# Fitting a minibinder to GemA

How can a small protein grip a surface where oily side chains lie among positive charges and exposed backbone? The site considered here, on the regulatory protein GemA, poses that problem: covering nonpolar groups is favorable, but polar groups stripped of water need new partners.

The target, possibly one domain of GemA: MKRCGFKVRSKKGARGQADDEQSKMIRGLWLELADRGVVQNRSEEALGAFVKRMTHVDALEWLSSAQASRVIEHLKKWRDRTTEAV

The starting 70-residue minibinder: NNPAYAGYSEDPIVIMDTAQMLYDQWGGSAPPEAARRLIRSLRRELERLLARRPDRTVRRSLRELDRLLQ

Computed backbone of the complex, before any changes:
């Protein structure tokens, strides 16, 4: 059973892994940046590459909770920078 | 992931790598205004980091980011 789940989203319950709420937040912030014209490619592949540049983790699903929190912080700051007055 | 920096948003390597990825989406053309504003804001963050202390990684990243903004 354990080996068959490597493609599914990880759940909170494994030690320190990002939960579904954090993963949804990351995807939502990415799409907000795309809507604002900052990110041209909104695909999961592009998001994964972006996250990998920040974390050196090959898949969004494999982020620790702490890493996911820092990715969320980074994306929120990017979003805030795109909404600031001149 | 340099542990000398508070987080990804203050790590000059992360800042430069993500700015480069953003710039490259436009195929060498100037990015749209929203993207250019973000890149200039990231440049200001690198300047703030350099103002705190000498840091050759920040200085290199700032120079590379300036090359993108030419």
């Amino acid at each position: 059973m354990k080996r068959c789940g490597f493609k599914v989203r990880s759940k909170k319950g494994a030690r320190g892994q990002a939960d579904d709420e954090q993963s949804k937040m990351i995807r939502g912030l990415w799409l907000e940046l795309a809507d604002r014209g900052v990110v041209q490619n909104r695909s999961e592949e592009a998001l994964g590459a972006f996250v990998k540049r920040m974390t050196h983790v090959d898949a969004l699903e494999w982020l620790s909770s702490a890493q996911a929190s820092r990715v969320i912080e980074h994306l929120k700051k990017w979003r805030d920078r795109t909404t600031e007055a001149v | 992931n340099n542990p000398a920096y508070a987080g990804y948003s203050e790590d000059p390597i992360v800042i430069m790598d993500t700015a480069q990825m953003l710039y490259d989406q436009w195929g060498g053309s100037a990015p749209p205004e929203a993207a250019r504003r973000l890149i200039r804001s990231l440049r200001r963050e690198l300047e703030r980091l350099l103002a705190r202390r000498p840091d050759r990684t920040v200085r290199r990243s700032l120079r590379e980011l300036d090359r993108l903004l030419q």

Every structure and binding outcome here is computed, and none is measured. Each mutant is compared with the reference, the best design so far, and its mutations are kept only if it ranks better. Mutated residues always belong to the binder, and the partners they touch to the target.

## Around the edges of the interface

Problem: Gln25 hydrogen-bonds to the target backbone at Gln40 and Asn41, Trp26 rests on Gln40, and Leu38 lies against Trp78 and Arg81. What does Q25I/W26Y/L38A do?

Solution: It ranks worse, with no reliable binding pose. Isoleucine's side chain cannot hydrogen-bond and alanine covers less surface, so either loss may contribute.

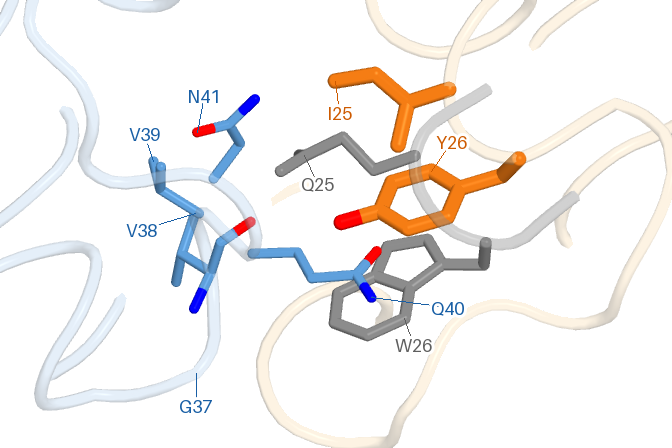
Q25I/W26Y overlaid on the reference pose near target residues Gly37 to Asn41, with old side chains gray, new ones orange and the target's blue. These views use one predicted model apiece and draw its polar contacts as dashes; the description keeps to bonds found in a majority of the models.

Problem: Ser9 hydrogen-bonds to target Lys77, Ala35 grazes Gly37 and Val38, and Ser41 hydrogen-bonds to Arg81. How does S9E/A35E/S41D fare?

Solution: Predicted binding weakens greatly, and the binder cannot be placed with confidence. Adding acids near a basic surface is apparently not enough to replace specific hydrogen bonds.

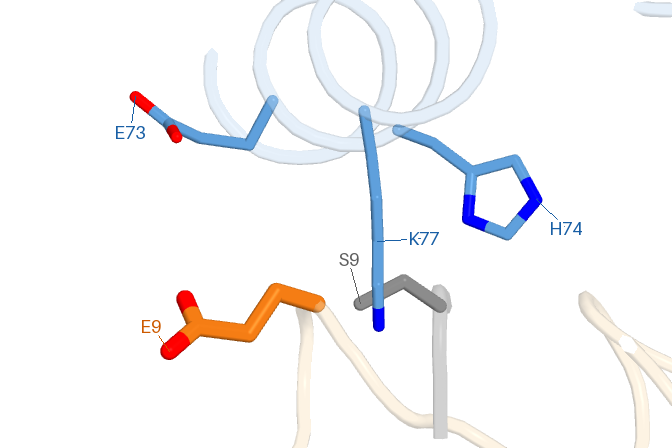
S9E beside target Glu73, His74 and Lys77.

Problem: Asp17 only brushes target Arg53. What follows from D17I?

Solution: This mutant ranks worse and has no dependable pose. So faint an original contact does not explain the result.

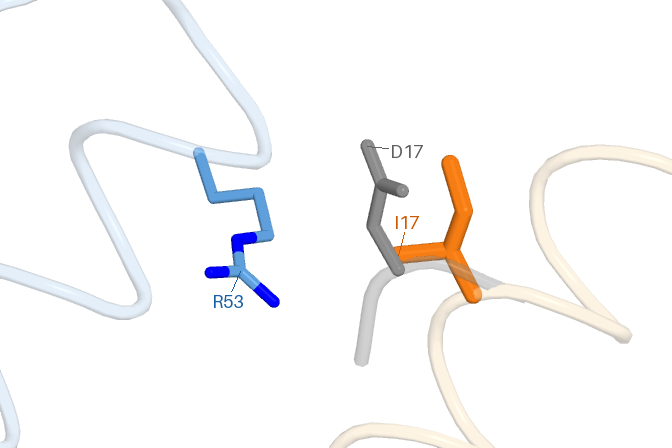
D17I beside target Arg53.

Problem: Tyr8 touches target Met54, Thr55, Arg70, Val71 and His74. Leu38 meets Trp78 and Arg81, and Glu45 forms a salt bridge with Arg81. Where does Y8L/L38A/E45P rank?

Solution: It ranks worse, with its placement uncertain. Two side chains shrink, while proline removes a charge and may distort helix 3; any of these could matter.

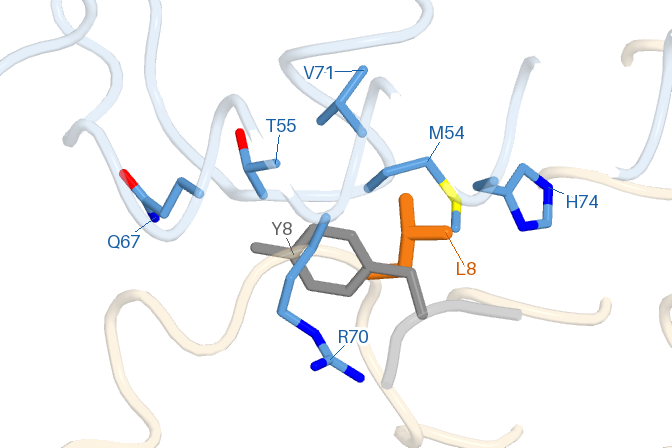
Y8L among target Met54, Thr55, Arg70, Val71 and His74.

Problem: Asn1 and Pro54 have no steady partners, while Gln25 bonds to the backbone of target Gln40 and Asn41. What about N1Q/Q25N/P54G?

Solution: The mutant ranks far worse, and no clear pose emerges. Asparagine may be too short to reach that backbone, and glycine may loosen the binder's fold.

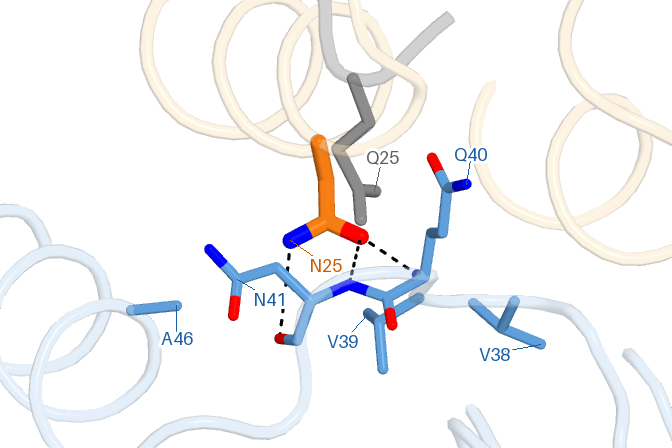
Q25N near target Val38, Val39, Gln40 and Asn41.

Problem: Q25A/R37A/L38I replaces the same backbone-bonding Gln25, along with Arg37, which lacks a steady partner, and Leu38, which lies on target Trp78 and Arg81. What happens?

Solution: Binding is predicted to weaken sharply, without a trustworthy pose. Loss of the glutamine amide is one plausible cause, though it is not isolated here.

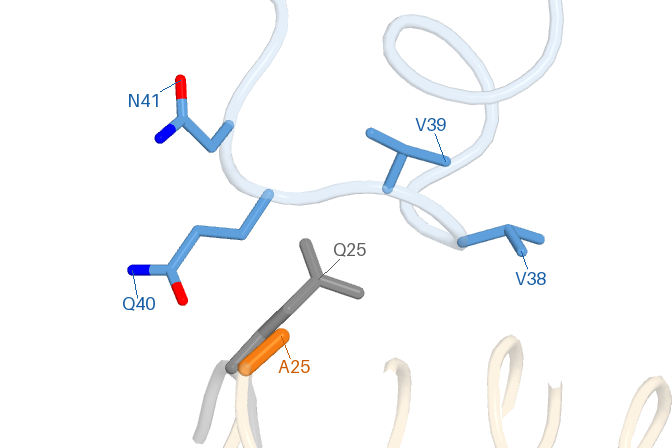
Q25A overlaid on the reference pose near target residues Val38 to Asn41.

## The face of helix 2

Problem: Thr18 sits against target Phe50 and Trp78. How does T18I compare?

Solution: It ranks better and becomes the reference. Ile18 keeps both partners and adds Met54, probably because a larger side chain without a hydroxyl suits this oily patch. Elsewhere, binder Asp17, Leu22 and Trp26 gain packing against target Arg53, Phe50 and Gly37, respectively, while binder Tyr8 leaves target Thr55, Arg70 and Val71.

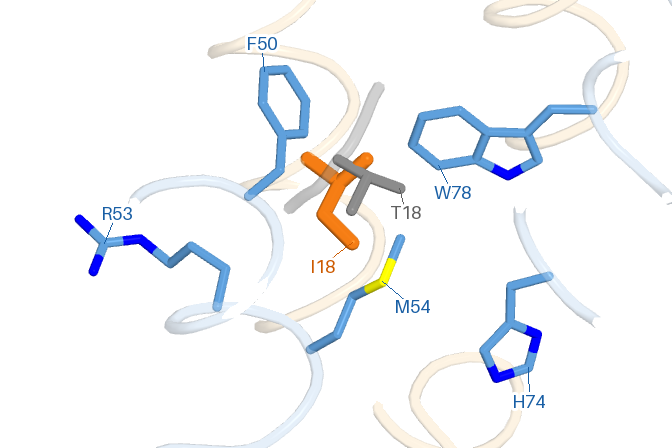
T18I among target Phe50, Met54 and Trp78.

Problem: Trp26 now covers target Gly37, Val39 and Gln40, whereas Asn1 and Pro12 make no lasting contact. What does N1Q/P12A/W26Y do?

Solution: It ranks far worse. Tyr26 hydrogen-bonds to the backbone of target Gly37 and Val38 and still touches Gln40, but the pose shifts. Binder Asp17 loses its salt bridge to target Arg53, which may be part of the cost.

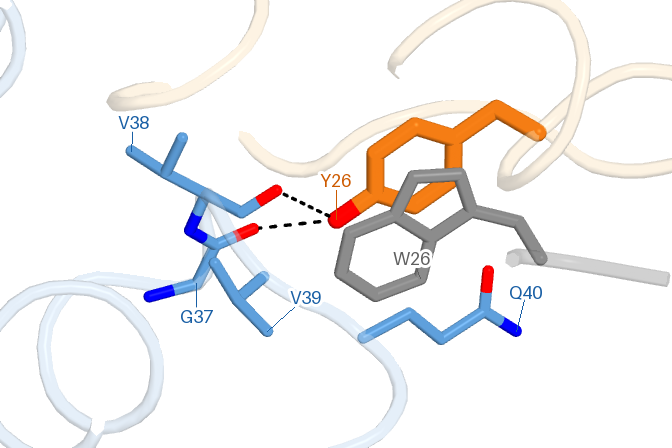
W26Y beside target residues Gly37 to Gln40.

Problem: With Trp26 on those same three target residues, what does W26Y do alone?

Solution: It is predicted to weaken binding. Tyr26 bonds to the Gly37 backbone and touches Gly37 and Gln40, but loses Val39. The pose shifts, taking binder Leu22 off target Phe50. In this setting, the new bond seemingly does not repay the rearrangement.

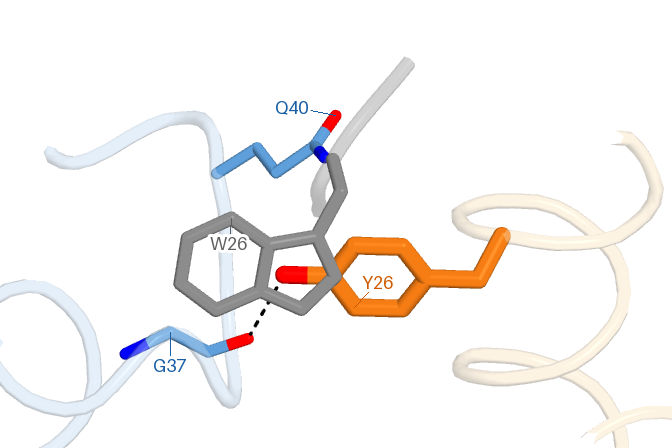
W26Y near target Gly37 and Gln40, with the old binder overlaid on the new pose.

Problem: Ala6 has no steady partner, Leu22 rests on target Phe50, and Leu42 skims Arg81. How does A6E/L22Q/L42I fare?

Solution: Its rank is far worse, and its pose is unresolved. A polar amide facing Phe50 is a reasonable suspect, although the other mutations may contribute.

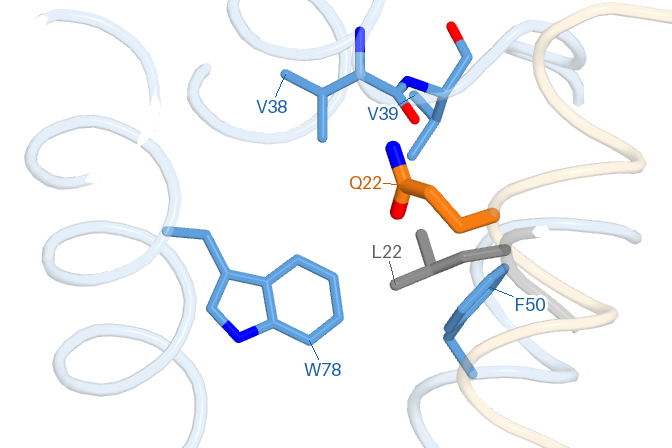
L22Q overlaid on the reference pose near target Val38, Val39, Phe50 and Trp78.

Problem: Gln25 now touches target Val39 and bonds to the Gln40 backbone, Trp26 covers the same loop, and Leu38 meets target Val38 and Trp78. What does Q25I/W26Y/L38A do with Ile18 present?

Solution: Predicted binding falls steeply, and no reliable pose is found. Ile18 apparently cannot make up for a missing amide and smaller side chains.

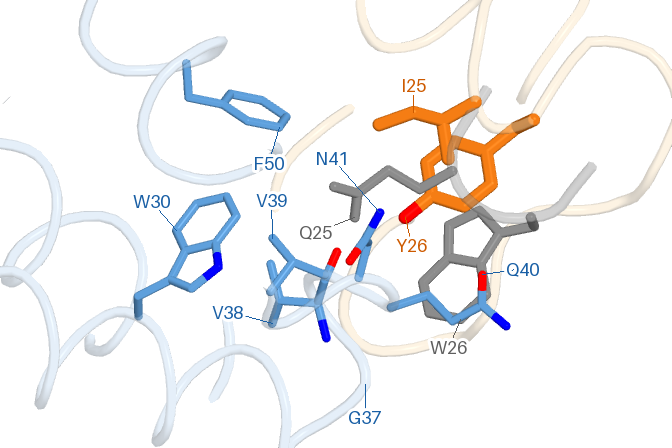
Q25I/W26Y overlaid on the reference pose near target Trp30, Phe50 and residues Gly37 to Asn41.

Problem: Met21 lies against target Ala49, Phe50 and Arg53, Pro32 grazes Gly37, and Leu38 touches Val38 and Trp78. Where does M21E/P32Q/L38V rank?

Solution: It ranks worse. Glu21 gains a salt bridge to Arg53 but loses Ala49, and the other two positions keep their partners. Binder Asp17 stops packing against target Arg53, and binder Ser41 loses its bond to target Arg81. The new ion pair may not offset these losses and the cost of a charge beside Phe50.

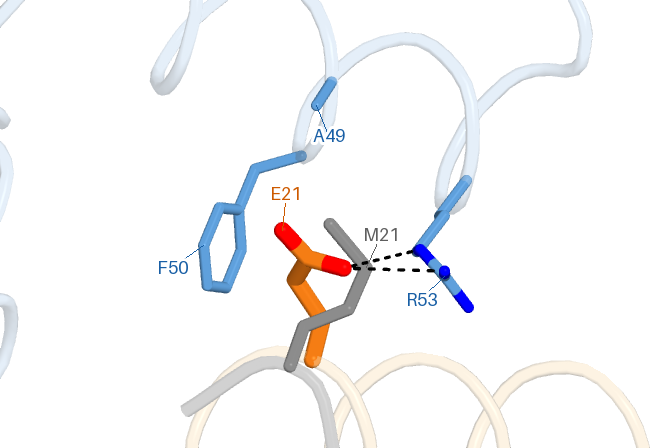
M21E beside target Ala49, Phe50 and Arg53.

Problem: Asn1 has no steady contact, Asp17 forms a salt bridge with target Arg53, and Trp26 covers Gly37, Val39 and Gln40. What follows from N1Q/D17I/W26Y?

Solution: Binding is predicted to strengthen greatly, and all three mutations join T18I in the reference. Ile17 lies against Phe50, Arg53 and Met54, Tyr26 hydrogen-bonds to Gln40 and the Gly37 backbone, and Gln1 stays unengaged. The pose shifts, bringing binder Val14 onto target His74 and Trp78, and binder Met21 onto target Val38.

D17I ranks worse in the starting design, as does W26Y with only T18I present, so context matters. Perhaps the neighboring isoleucines form a continuous oily surface in a pose that also suits tyrosine, but no single mutation can take the credit.

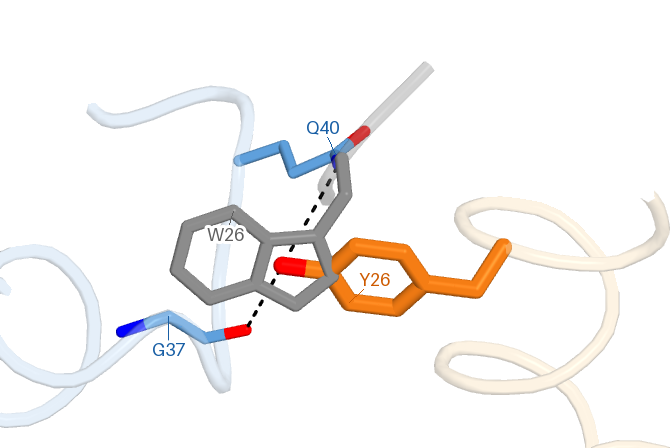
W26Y near target Gly37 and Gln40, with the old binder overlaid on the new pose.

Problem: Met21 now nestles among target Val38, Val39 and Phe50. How does M21F compare?

Solution: The mutant ranks far worse. Phe21 touches Trp30, Val39 and Trp78, while binder Leu22 and Leu38 both lose target Val38. The rigid ring probably disrupts packing that flexible methionine accommodates.

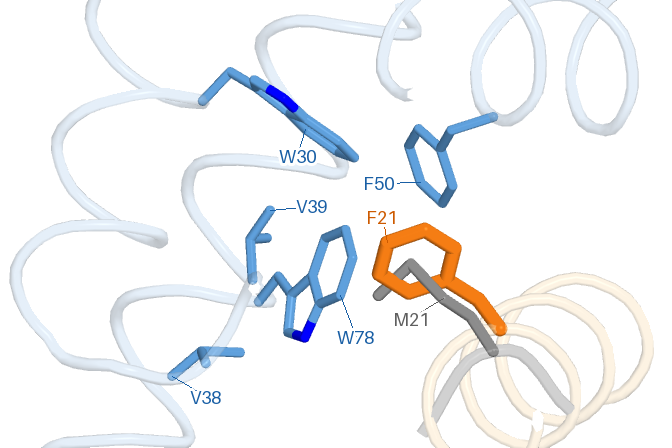
M21F among target Trp30, Val38, Val39, Phe50 and Trp78.

Problem: Val14 rests on target His74 and Trp78, Ile17 covers Phe50, Arg53 and Met54, and Gln20 brushes Arg53. What does V14N/I17Q/Q20D do?

Solution: It is predicted to weaken binding greatly. Asn14 touches Met54 and bonds to His74, Gln17 bonds to the Arg53 backbone, and Asp20 stays marginal. Position 14 loses Trp78 and position 17 loses Phe50, suggesting that hydrogen bonds are a poor substitute for covering these rings.

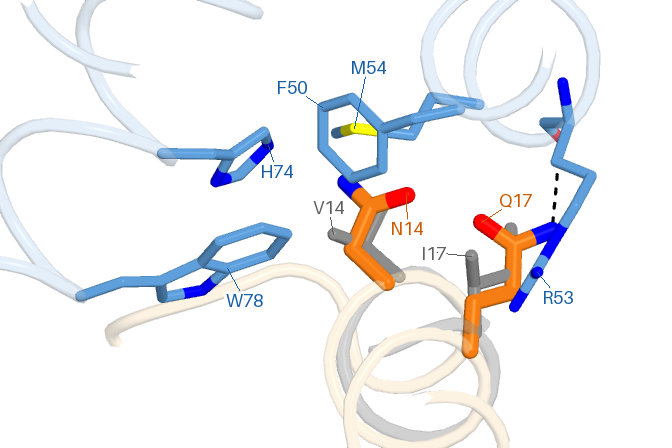
V14N/I17Q near target Phe50, Arg53, Met54, His74 and Trp78.

## Target Arg81 and the Gly37 loop

Problem: Ser41 touches and hydrogen-bonds to target Arg81. What happens with S41V?

Solution: It ranks far worse, leaving no convincing pose. Valine lacks the hydroxyl and adds branched bulk, either of which may be unwelcome beside this arginine.

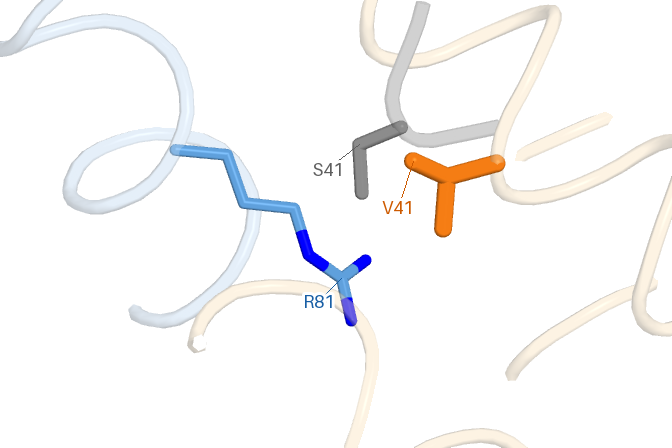
S41V beside target Arg81.

Problem: Glu10 hydrogen-bonds to target Trp78 and pairs with Arg81, Pro32 rests on Gly37, and Leu38 meets Val38, Trp78 and Arg81. How does E10L/P32R/L38Y fare?

Solution: Modelled binding is much weaker, and placement is uncertain. A lost salt bridge, an added positive charge or crowding by tyrosine could each contribute.

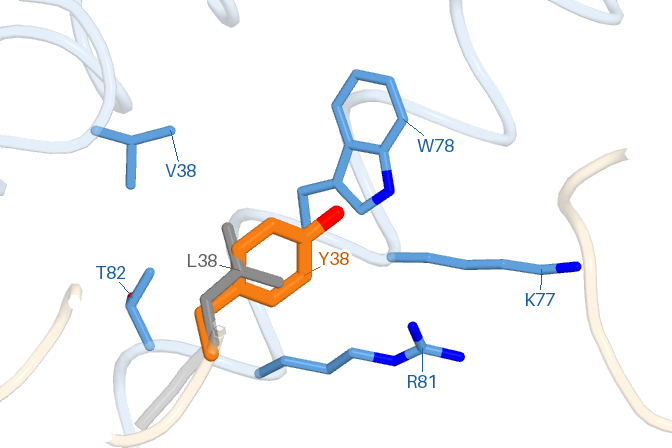
L38Y overlaid on the reference pose near target Val38, Trp78 and Arg81.

Problem: Ala34 lies against target Arg36. Where does A34E rank?

Solution: It ranks far worse and yields no reliable pose. Glutamate could in principle pair with arginine, but space may be tight, and nearby target Asp35 may repel it.

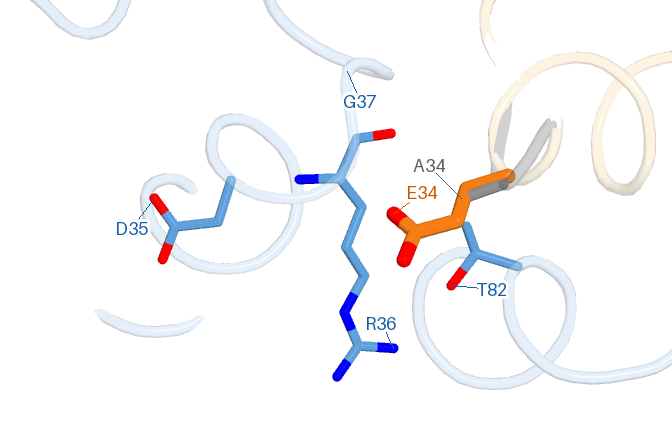
A34E overlaid on the reference pose near target Asp35, Arg36, Gly37 and Thr82.

Problem: Tyr26 both touches and hydrogen-bonds to target Gly37 and Gln40. What does Y26E do?

Solution: Binding is predicted to weaken sharply, with no settled pose. Glutamate probably cannot cover this loop as an aromatic ring does, and it cannot donate a hydrogen bond.

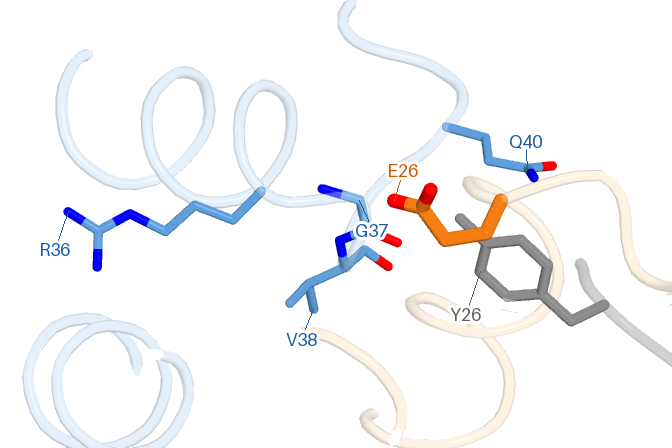
Y26E overlaid on the reference pose near target Arg36, Gly37, Val38 and Gln40.

## The interface as a whole

The best design carries N1Q/D17I/T18I/W26Y, ranks far better than the start and has a confidently predicted interface.

Its sequence: QNPAYAGYSEDPIVIMIIAQMLYDQYGGSAPPEAARRLIRSLRRELERLLARRPDRTVRRSLRELDRLLQ

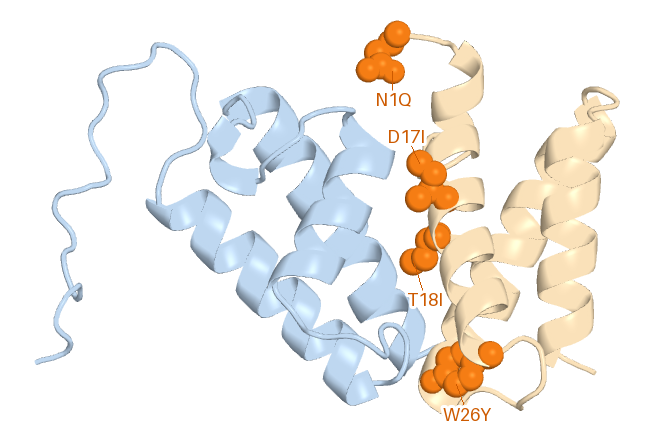
The final complex, with the target pale blue, the binder pale orange and side chains that differ from the start as orange spheres.

The predictions favor an aliphatic face on helix 2, where binder Val14, Ile17, Ile18, Met21 and Leu22 cover target Val38, Phe50, Met54 and Trp78, supported by Leu38 from helix 3. Polar groups flank this core. Binder Gln25 and Tyr26 hydrogen-bond to the target loop's backbone, while binder Glu10, Ser41 and Glu45 engage target Arg81. Ile17 and Tyr26 are favored only in the combination that also holds Ile18 and Gln1, and several other positions are tested only in groups, so their individual roles are less certain.

The predictions disfavor polar replacements on the oily face and, as single mutations in the binder, phenylalanine at 21, valine at 41 and glutamate at 26 or 34. Above all, they argue against trading well-fitted nonpolar packing for an extra salt bridge or hydrogen bond.